Side chains at a nanobody interface with a YdhG-like protein

An arginine stands on a helix of our target, a bacterial YdhG-like domain-containing protein, with glutamates close by and a hydrophobic stretch of phenylalanine, leucine and alanine along the same helix. Which side chains suit such a mixed surface?

The target sequence is: MSEIKTRPNRKSVTKFLNAVEHDKRREDAFELLAMFERVTERKAVMWGDSIVGFGSYEYTNTKGTYSWMITGFSPRKQNLTVYIMQGFSDYADDLAAIGKVKTAKSCLYLTNLSKINMEALENLLIKAVRDMEEKYDCR

The starting nanobody is: EVQLVESGGGLVQPGGSLTLSCAASGFISSAREAAWYRQAPGKKRELVAYILRSGSLYYMKSVKGRFTISRDNAKNSVYLQMNSLRAEDTAVYYCAAYASRLSGPYWGQGTLVTVSS

Folding the sequences together gives this model.
């Protein structure tokens, strides 16, 4: 149900990112914007009020057909959340290479990009996007 | 070979203006994204501005409103217009670019900007 409420829209990504009050988090969010655009080869699109998403795929269940982003990120009050939709079970070594980070089902939580290995983050993202594109018909 | 060539640096008084240029030559005929970095003596290299393939722009807080990045895809060139220059802008400025997600970043050799009375 909450997934259905979060939809792509025409709001400006850069206006949203420029409105982030925390200076370091705003700078970090722009670094993620560049990385994600480069890796996904897709233009950033706002999903809901606070998620910067890249690409889309459709899935179907007994209730209907739904759309979601391939990957994305969200600057939050306390962190930057990176969304890896398939979760992290196949990426344990990649996560370890990034540094000491917290994860949940599909969320990677980063407090400060200067404290992590950015090449490792980019490598994780490359693998994750490739795996999504192999599994789904992505746009 | 792939090369980025910066030009336009020099000595300028506070409040003055400079335009930096970065021309790509060789096999990079249309960079996916381009950026300007700078490094002052004894400091880490910092991102000043970028322009993405999509046209999205970024400026660091201290230069926003004073600096403007632009791109001329036909000339395979990137520019940084620097207005209202301050002593704190003194640094070596580097152009950086990506040709693809797998090719880059490529760096120029840098151009010195000195802002001094």
């Amino acid at each position: 149900m909450s997934e259905i409420k979060t939809r792509p829209n025409r709001k400006s990504v850069t206006k949203f990112l420029n409105a982030v009050e925390h200076d370091k988090r705003r700078e970090d969010a722009f670094e993620l914007l560049a990385m994600f655009e480069r890796v996904t080869e897709r233009k950033a699109v706002m999903w809901g009020d606070s998620i910067v998403g890249f690409g889309s795929y459709e899935y179907t269940n007994t209730k209907g057909t739904y759309s979601w982003m391939i990957t994305g990120f969200s600057p939050r009050k306390q962190n930057l959340t990176v969304y890896i939709m398939q979760g992290f079970s196949d990426y344990a070594d990649d996560l370890a290479a990034i540094g000491k980070v917290k994860t949940a089902k599909s969320c990677l939580y980063l407090t400060n990009l200067s404290k992590i290995n950015m090449e490792a983050l980019e490598n994780l993202l490359i693998k994750a996007v490739r795996d999504m594109e192999e599994k789904y018909d992505c746009r | 070979e792939v090369q980025l060539v910066e030009s336009g640096g020099g000595l300028v008084q506070p409040g003055g203006s400079l335009t930096l240029s970065c021309a790509a030559s060789g096999f990079i005929s249309s960079a996916r994204e381009a950026a300007w970095y700078r490094q002052a003596p004894g400091k880490k290299r910092e991102l000043v501005a970028y322009i993405l393939r999509s046209g999205s722009l970024y400026y660091m807080k201290s230069v926003k409103g004073r600096f403007t990045i632009s791109r001329d895809n036909a000339k395979n060139s990137v520019y940084l217009q620097m207005n209202s220059l301050r002593a704190e802008d003194t640094a070596v400025y580097y152009c950086a670019a990506y040709a693809s997600r797998l090719s880059g970043p490529y760096w120029g050799q840098g151009t010195l900007v000195t802002v001094s009375s």

All structures here are computed, and every statement about binding comes from a prediction of the interface, not from a measurement. Numbering is sequential along each chain and follows no antibody scheme.

In the starting model, the binder's CDR1 forms salt bridges from Glu33 to target Arg38 and from Arg32 to target Glu41. In CDR2, Tyr50, Leu52 and Tyr58 cover the target's Phe30, Leu33 and Ala34, while Ser54 hydrogen bonds to target Glu37. CDR3 brings Tyr98 and Arg101 against target Arg38. Every replacement is made in the binder, and each candidate is compared with the parent sequence, meaning the best design so far.

What happens if we change arginine 53 to tyrosine and serine 56 to leucine, both in CDR2?

Prediction: The effect is positive, and this candidate becomes the parent sequence. Arg53 only grazes target Glu37, whereas Tyr53 rests against target Arg38, and Leu56 makes fuller contact with target Thr14 than serine does. Framework residues Tyr37 and Leu47 gain hydrogen bonds to target Glu31 and Glu27, although binder Arg32 loses its salt bridge and Tyr50 leaves target Phe30. Better packing may outweigh those losses, but neither replacement can take the credit alone.

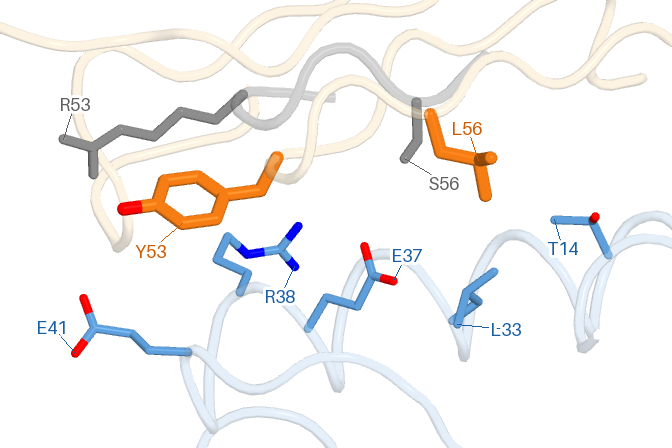
Arginine 53 to tyrosine and serine 56 to leucine, with old side chains gray, new ones orange, and target residues including Thr14, Glu37 and Arg38 blue. These views use one predicted model apiece and draw its polar contacts as dashes; some don't hold up in repeat predictions, and the text doesn't count them.

Suppose we now change tyrosine 53 to isoleucine and, in CDR3, leucine 102 to glycine. What do you expect?

Prediction: This candidate is far less likely to bind, by the model. Tyr53 gives up its contact with target Arg38, Leu102 gives up target Ile126, and neither new residue finds a lasting partner. The newly gained framework hydrogen bonds disappear, as does the one from binder Tyr98 to target Arg38. In this background, the smaller residues seem to remove packing with little in return.

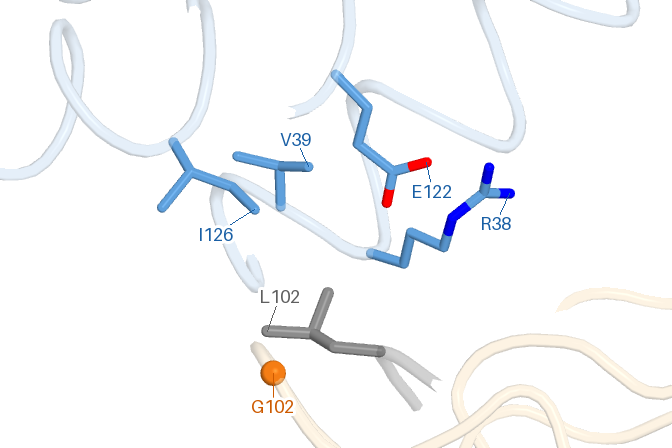
Leucine 102 to glycine, with target Arg38, Val39, Glu122 and Ile126.

How does the model respond to changing isoleucine 28 to threonine in CDR1?

Prediction: The replacement is expected to strengthen binding, and it is carried forward. Neither residue holds a contact with the target. Elsewhere, binder Ser54 gains a backbone hydrogen bond to target Glu37. Threonine keeps isoleucine's branched shape while being smaller and more polar, but the contacts do not explain how that reaches the interface.

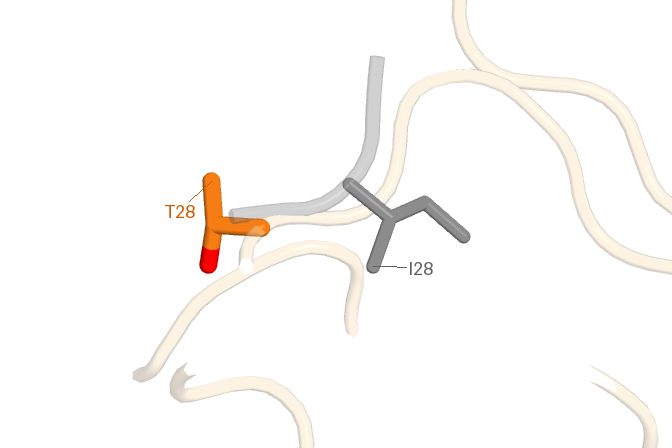
Isoleucine 28 to threonine, with no target residue near enough to draw.

What about tyrosine 50 to histidine, leucine 56 to tryptophan and arginine 101 to tyrosine together?

Prediction: The effect is strongly negative, and the model cannot place the binder reliably. In the parent sequence, Tyr50 lies against target Ala34 and Leu56 against target Thr14. Arg101 hydrogen bonds to the backbone of target Arg38 and Val39 and pairs with target Glu41. Losing that charged group or crowding CDR2 with tryptophan could be costly, but the causes cannot be separated.

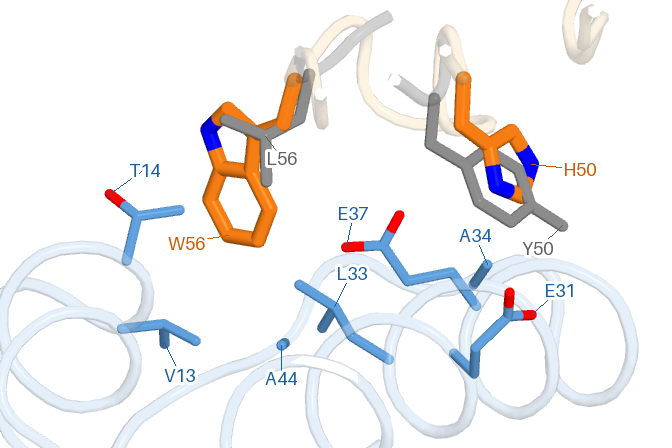
Leucine 56 to tryptophan and tyrosine 50 to histidine, with target residues including Thr14, Leu33 and Ala34.

Within CDR2, what follows from serine 54 to aspartate, leucine 56 to valine and tyrosine 58 to tryptophan?

Prediction: Modelled binding is much weaker, with no dependable structure to inspect. The original residues meet target Glu37, Thr14 and Phe30, respectively. Aspartate would put a negative charge beside Glu37, where serine offers a hydrogen bond. That makes it a suspect, though the other replacements may contribute.

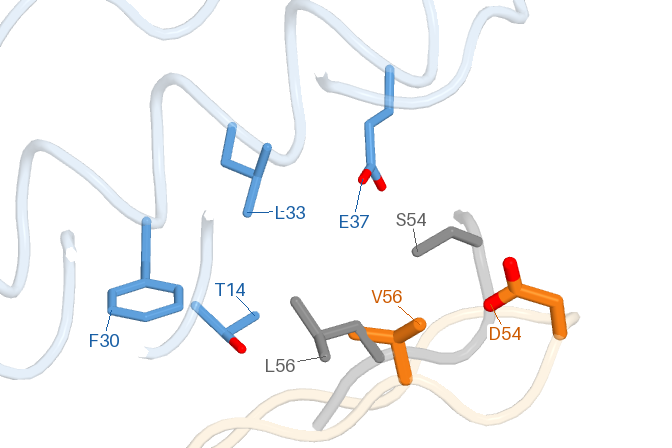
Serine 54 to aspartate and leucine 56 to valine, with target Thr14, Phe30, Leu33 and Glu37.

What if the only replacement is arginine 101 to serine?

Prediction: By the model, binding becomes far less likely. Arginine's long side chain reaches the backbone of target Arg38 and Val39 and the charge of Glu41, while Ser101 keeps no stable contact. Its binder neighbour Leu102 also comes away from target Ile126. Serine is probably too short to tie CDR3 to the end of this helix.

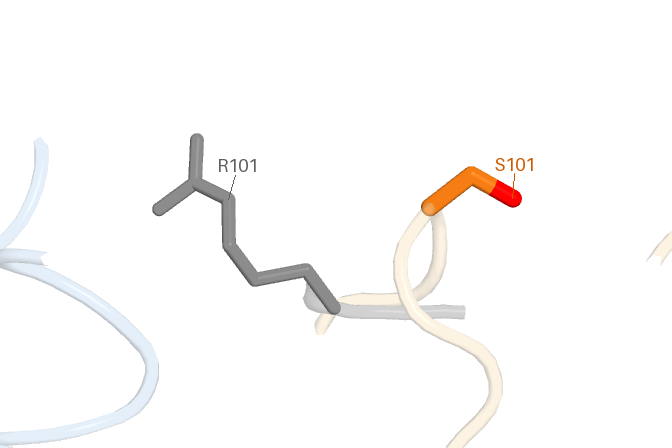
Arginine 101 to serine, with no target residue within drawing range.

How would you rank leucine 56 to serine combined with leucine 102 to glycine?

Prediction: The effect is about neutral, so the parent sequence stays. Ser56 merely brushes target Thr14. Gly102 exchanges leucine's packing against target Val39 and Ile126 for a backbone hydrogen bond to target Glu122. Binder Arg101 picks up Ile126, but loses target Glu41 and its bond to the Arg38 backbone. The gains and losses appear to cancel.

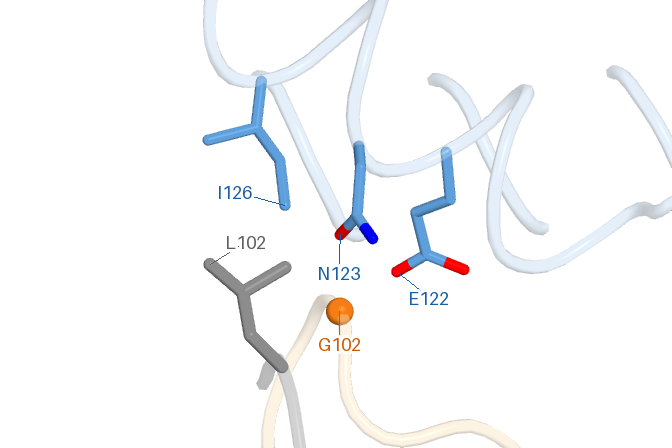
Leucine 102 to glycine, with target Glu122, Asn123 and Ile126.

Does it matter if we change leucine 52 to valine and leucine 56 to isoleucine?

Prediction: The pair is expected to weaken binding. Val52 still meets target Leu33 and Ala34, while position 56 switches from target Thr14 to Leu33. Binder Tyr53 loses its packing against target Arg38. Both new side chains branch closer to the backbone, which may alter how CDR2 sits even though they remain hydrophobic.

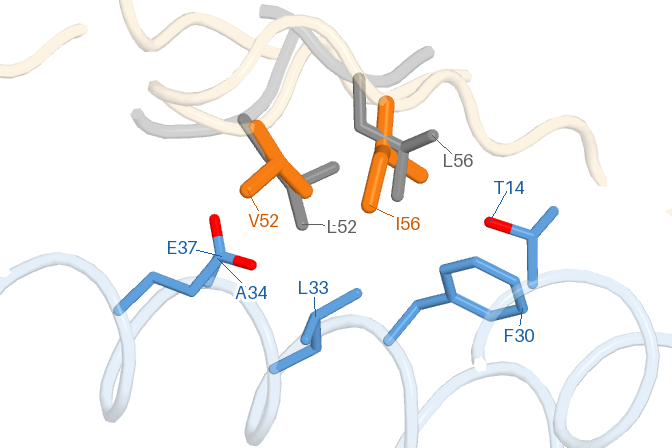
Leucine 52 to valine and leucine 56 to isoleucine, with target residues including Thr14, Leu33 and Ala34.

What do you make of glutamate 33 to leucine, together with leucine 56 to serine?

Prediction: The effect is sharply negative. The binder's new Leu33 cannot form glutamate's salt bridge with target Arg38 and hardly reaches it, while Ser56 only skims target Thr14. The binder shifts, gaining a salt bridge from Lys61 to target Asp23 but losing framework hydrogen bonds to target Glu27 and Glu31. Since Ser56 also appears in a neutral candidate, the lost charge pair is the likelier cause.

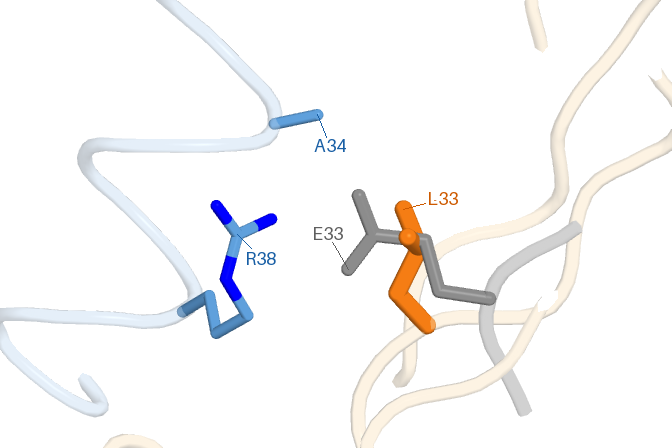
Glutamate 33 to leucine, with target Ala34 and Arg38.

Where do tyrosine 53 to proline, tyrosine 58 to lysine and leucine 102 to lysine take us?

Prediction: The model finds this candidate much less likely to bind and settles on no trustworthy arrangement. In the parent sequence, Tyr53 contacts target Arg38 and Glu41, Tyr58 lies on target Phe30, and Leu102 meets target Val39 and Ile126. Proline restricts the backbone, and the lysines bring charge to hydrophobic partners. Any of these could be responsible.

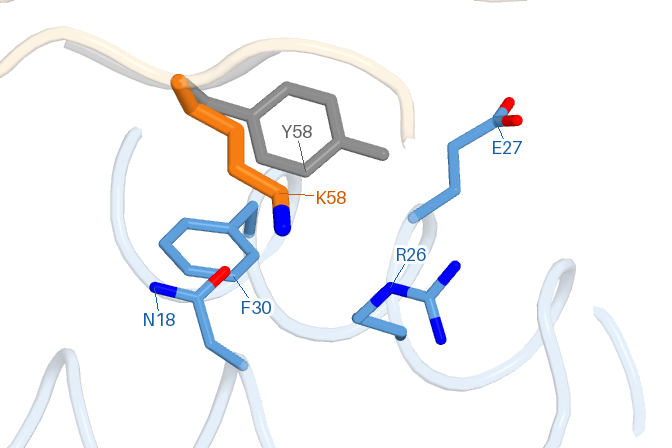
Tyrosine 58 to lysine, with target Asn18, Arg26, Glu27 and Phe30.

What is the effect of leucine 52 to tyrosine with arginine 101 to lysine?

Prediction: Computed binding weakens greatly. Tyr52 retains target Leu33 and Ala34 and adds a hydrogen bond to the Phe30 backbone. Lys101 keeps the positive charge, yet only leans on target Val39, without arginine's hydrogen bonds or salt bridge. Binder Leu47 and Tyr53 also lose packing. Charge alone seems insufficient at 101, although the bulk of Tyr52 may share the blame.

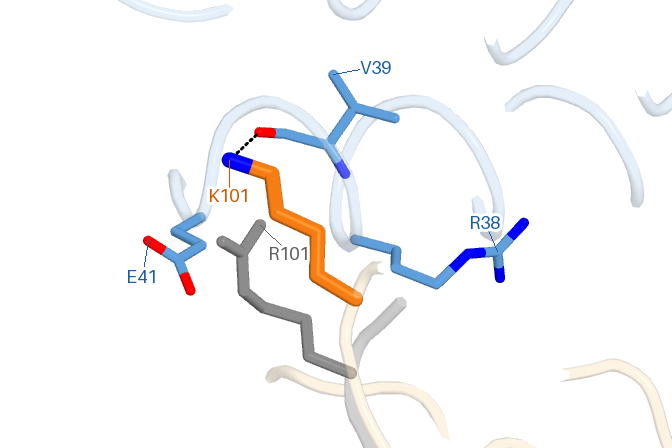
Arginine 101 to lysine, with target Arg38, Val39 and Glu41.

What happens when tyrosine 53 to isoleucine, leucine 56 to serine and leucine 102 to glycine come together?

Prediction: This candidate is more likely to bind, by the model, and all three replacements enter the parent sequence. Ile53 keeps tyrosine's packing against target Arg38 and trades a hydrogen bond to target Glu41 for one from its own backbone to Glu37. Ser56 loosens the contact with target Thr14. Gly102 bonds through its backbone to target Glu122, and binder Arg101 takes over target Ile126 from the departed leucine. Binder Leu52 and Tyr58 extend their packing to target Glu37 and Glu27.

Only Ile53 distinguishes this from the neutral candidate, so isoleucine is favored in this setting. Yet Ile53 and Gly102 fare badly alongside Leu56 and Ile28. Their value appears to depend on position 56, position 28 or both.

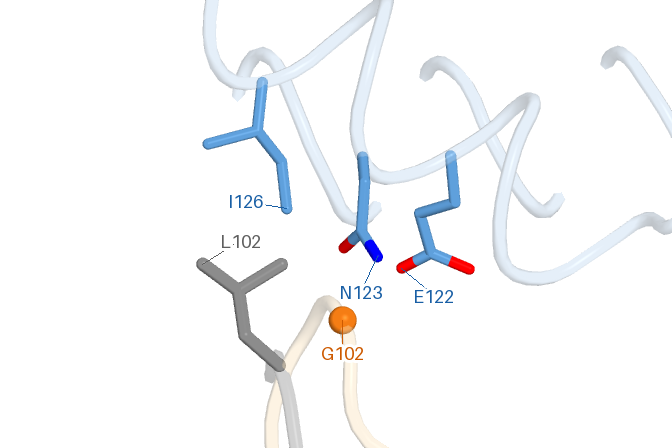
Leucine 102 to glycine in this combination, with target Glu122, Asn123 and Ile126.

In CDR3, what would you expect from tyrosine 98 to glutamate?

Prediction: The effect is strongly negative, and no reliable complex emerges. Tyr98 both lies against target Arg38 and hydrogen bonds to it. Glutamate could in principle pair with arginine, but binder Glu33 already does so. The ring's reach and broad surface probably serve better than another negative charge.

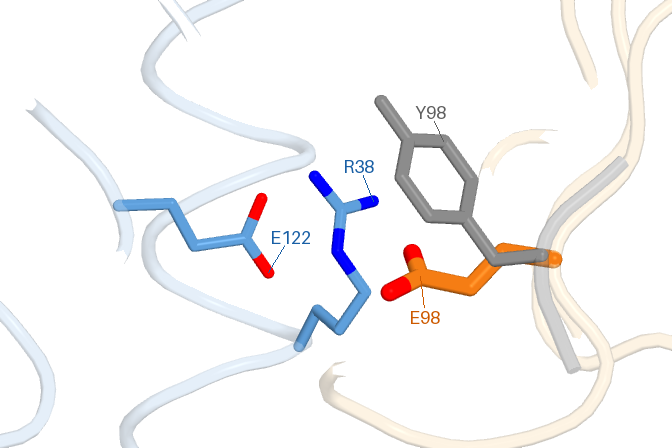
Tyrosine 98 to glutamate, with target Arg38 and Glu122.

How about leucine 52 to isoleucine with tyrosine 98 to glutamine?

Prediction: These replacements are expected to weaken binding substantially. Ile52 keeps target Leu33 and Ala34 but drops Glu37, and Gln98 touches target Arg38 without tyrosine's hydrogen bond. Binder Ile53 loses its bond to Glu37, and Arg101 its packing on Arg38. Either replacement may disturb the contacts around it.

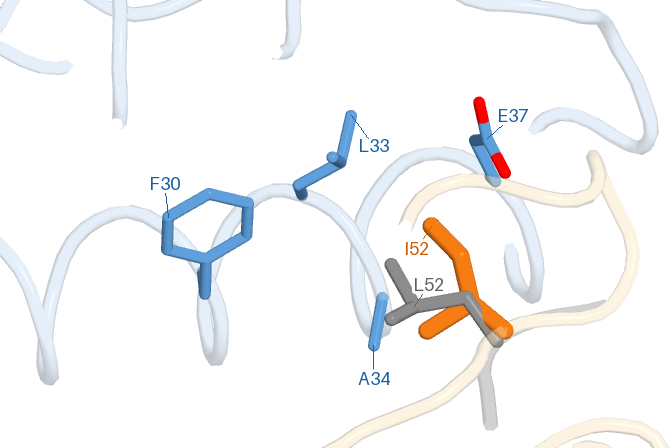
Leucine 52 to isoleucine, with target Phe30, Leu33, Ala34 and Glu37.

Take glutamate 33 to glycine and glycine 102 to arginine. Which way does it go?

Prediction: Binding is far less likely, by the model. Gly33 has no side chain to pair with target Arg38, and Arg102 exchanges the backbone bond to target Glu122 for glancing contact with Glu122 and Ile126. The binder shifts and loses framework contacts with target Glu27 and Glu31. Both candidates lacking binder Glu33 show such a shift, suggesting that its salt bridge helps set the orientation.

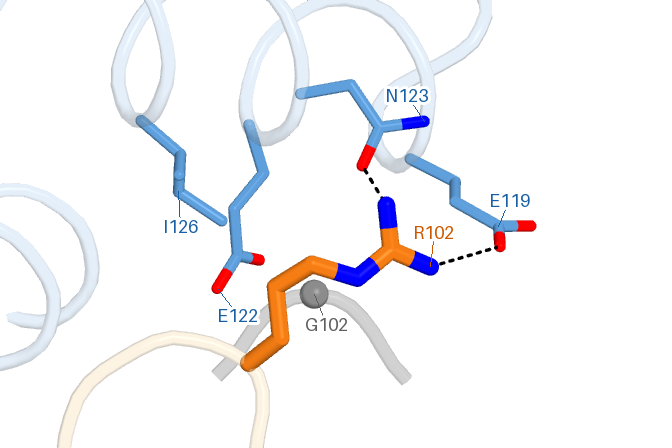
Glycine 102 to arginine, with target Glu119, Glu122, Asn123 and Ile126.

What comes of changing the binder's alanine 34 to methionine, leucine 52 to phenylalanine and tyrosine 98 to phenylalanine?

Prediction: The effect is heavily negative, leaving the binder's placement uncertain. Binder Ala34, in CDR1, has no regular target contact, so methionine might disturb the nanobody itself. Phe52 adds bulk where leucine fits against target Leu33, Ala34 and Glu37, and Phe98 lacks a hydroxyl to offer target Arg38. We cannot tell which matters most.

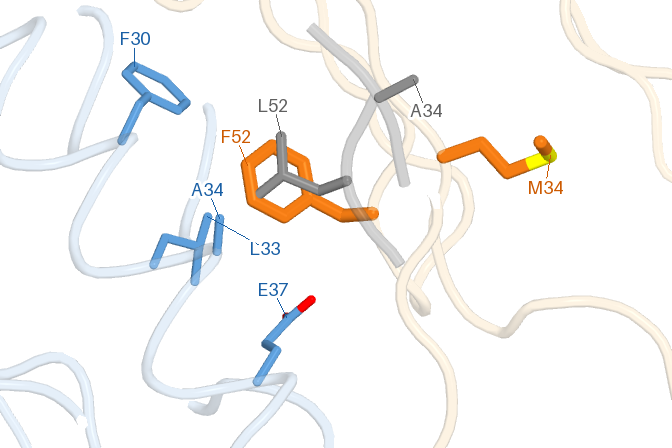
Leucine 52 to phenylalanine and alanine 34 to methionine, with target Phe30, Leu33, Ala34 and Glu37.

What does serine 54 to aspartate do by itself?

Prediction: It greatly weakens modelled binding, and the complex can no longer be placed with confidence. Ser54 uses both backbone and side chain to hydrogen bond to target Glu37. Aspartate removes the hydroxyl donor and would face a like charge. Repulsion is a plausible reading of both candidates that carry it.

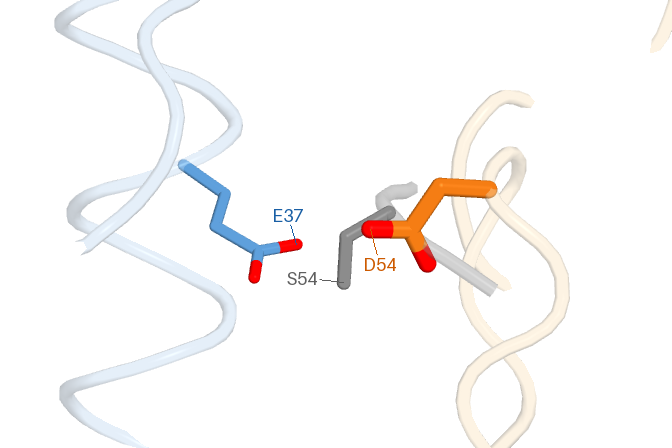
Serine 54 to aspartate, with target Glu37.

How do leucine 52 to threonine, tyrosine 98 to aspartate and glycine 102 to glutamine fare?

Prediction: The model rates this candidate much less likely to bind and offers no convincing complex. Threonine presents less hydrophobic surface to target Leu33 and Ala34, aspartate removes the ring beside target Arg38, and glutamine adds a side chain where glycine approaches target Glu122. Each is a possible cost, and none is isolated.

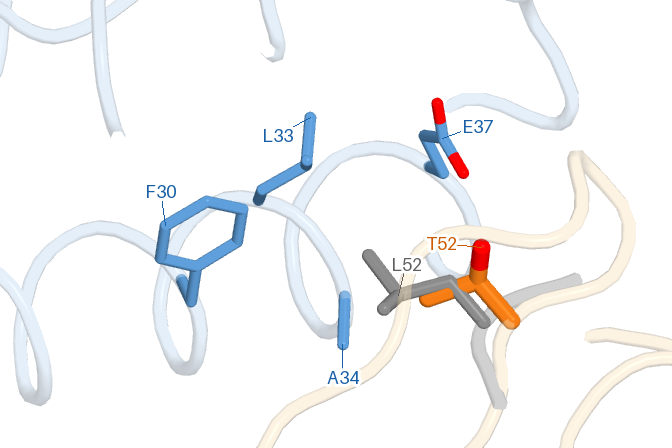
Leucine 52 to threonine, with target Phe30, Leu33, Ala34 and Glu37.

The best design overall differs from the start by isoleucine 28 to threonine, arginine 53 to isoleucine and leucine 102 to glycine, with position 56 back at serine. By the model, it is far more likely to bind than the start, and its interface is confidently predicted.

Its sequence is: EVQLVESGGGLVQPGGSLTLSCAASGFTSSAREAAWYRQAPGKKRELVAYILISGSLYYMKSVKGRFTISRDNAKNSVYLQMNSLRAEDTAVYYCAAYASRGSGPYWGQGTLVTVSS

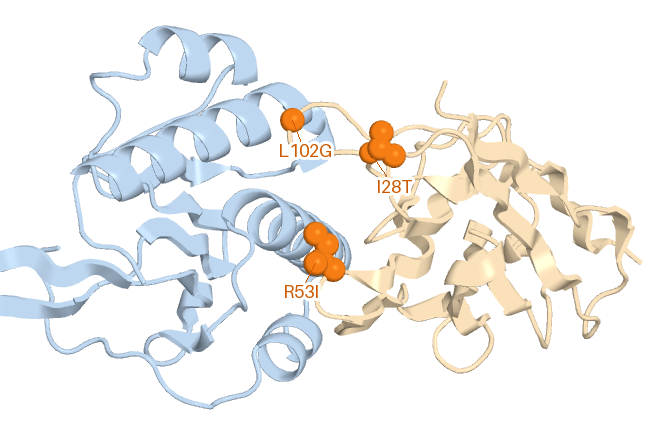
The whole final complex, with the target pale blue, the binder pale orange and the side chains that differ from the start as orange spheres.

So what does this target want from a binder? The predictions favor surrounding target Arg38 with a negative charge from Glu33, a hydrogen bonding ring from Tyr98, and packing from Ile53 and Arg101, whose long side chain also reaches the backbone of target Val39. They favor a small neutral donor, Ser54, at target Glu37. Single replacements support positions 54, 98 and 101 most directly.

The favored binder also covers target Phe30, Leu33 and Ala34 with Tyr50, Leu52 and Tyr58, while framework Tyr37 and Leu47 meet target Glu31 and Glu27. Thr28 helps without a steady contact, and Gly102 suits target Glu122 in the company of Thr28 and Ser56. The predictions argue against an acidic residue at 54 or 98 and a short side chain at 101 and, less directly, against removing Glu33 or reshaping Leu52. Positions 53, 56 and 102 are best judged together.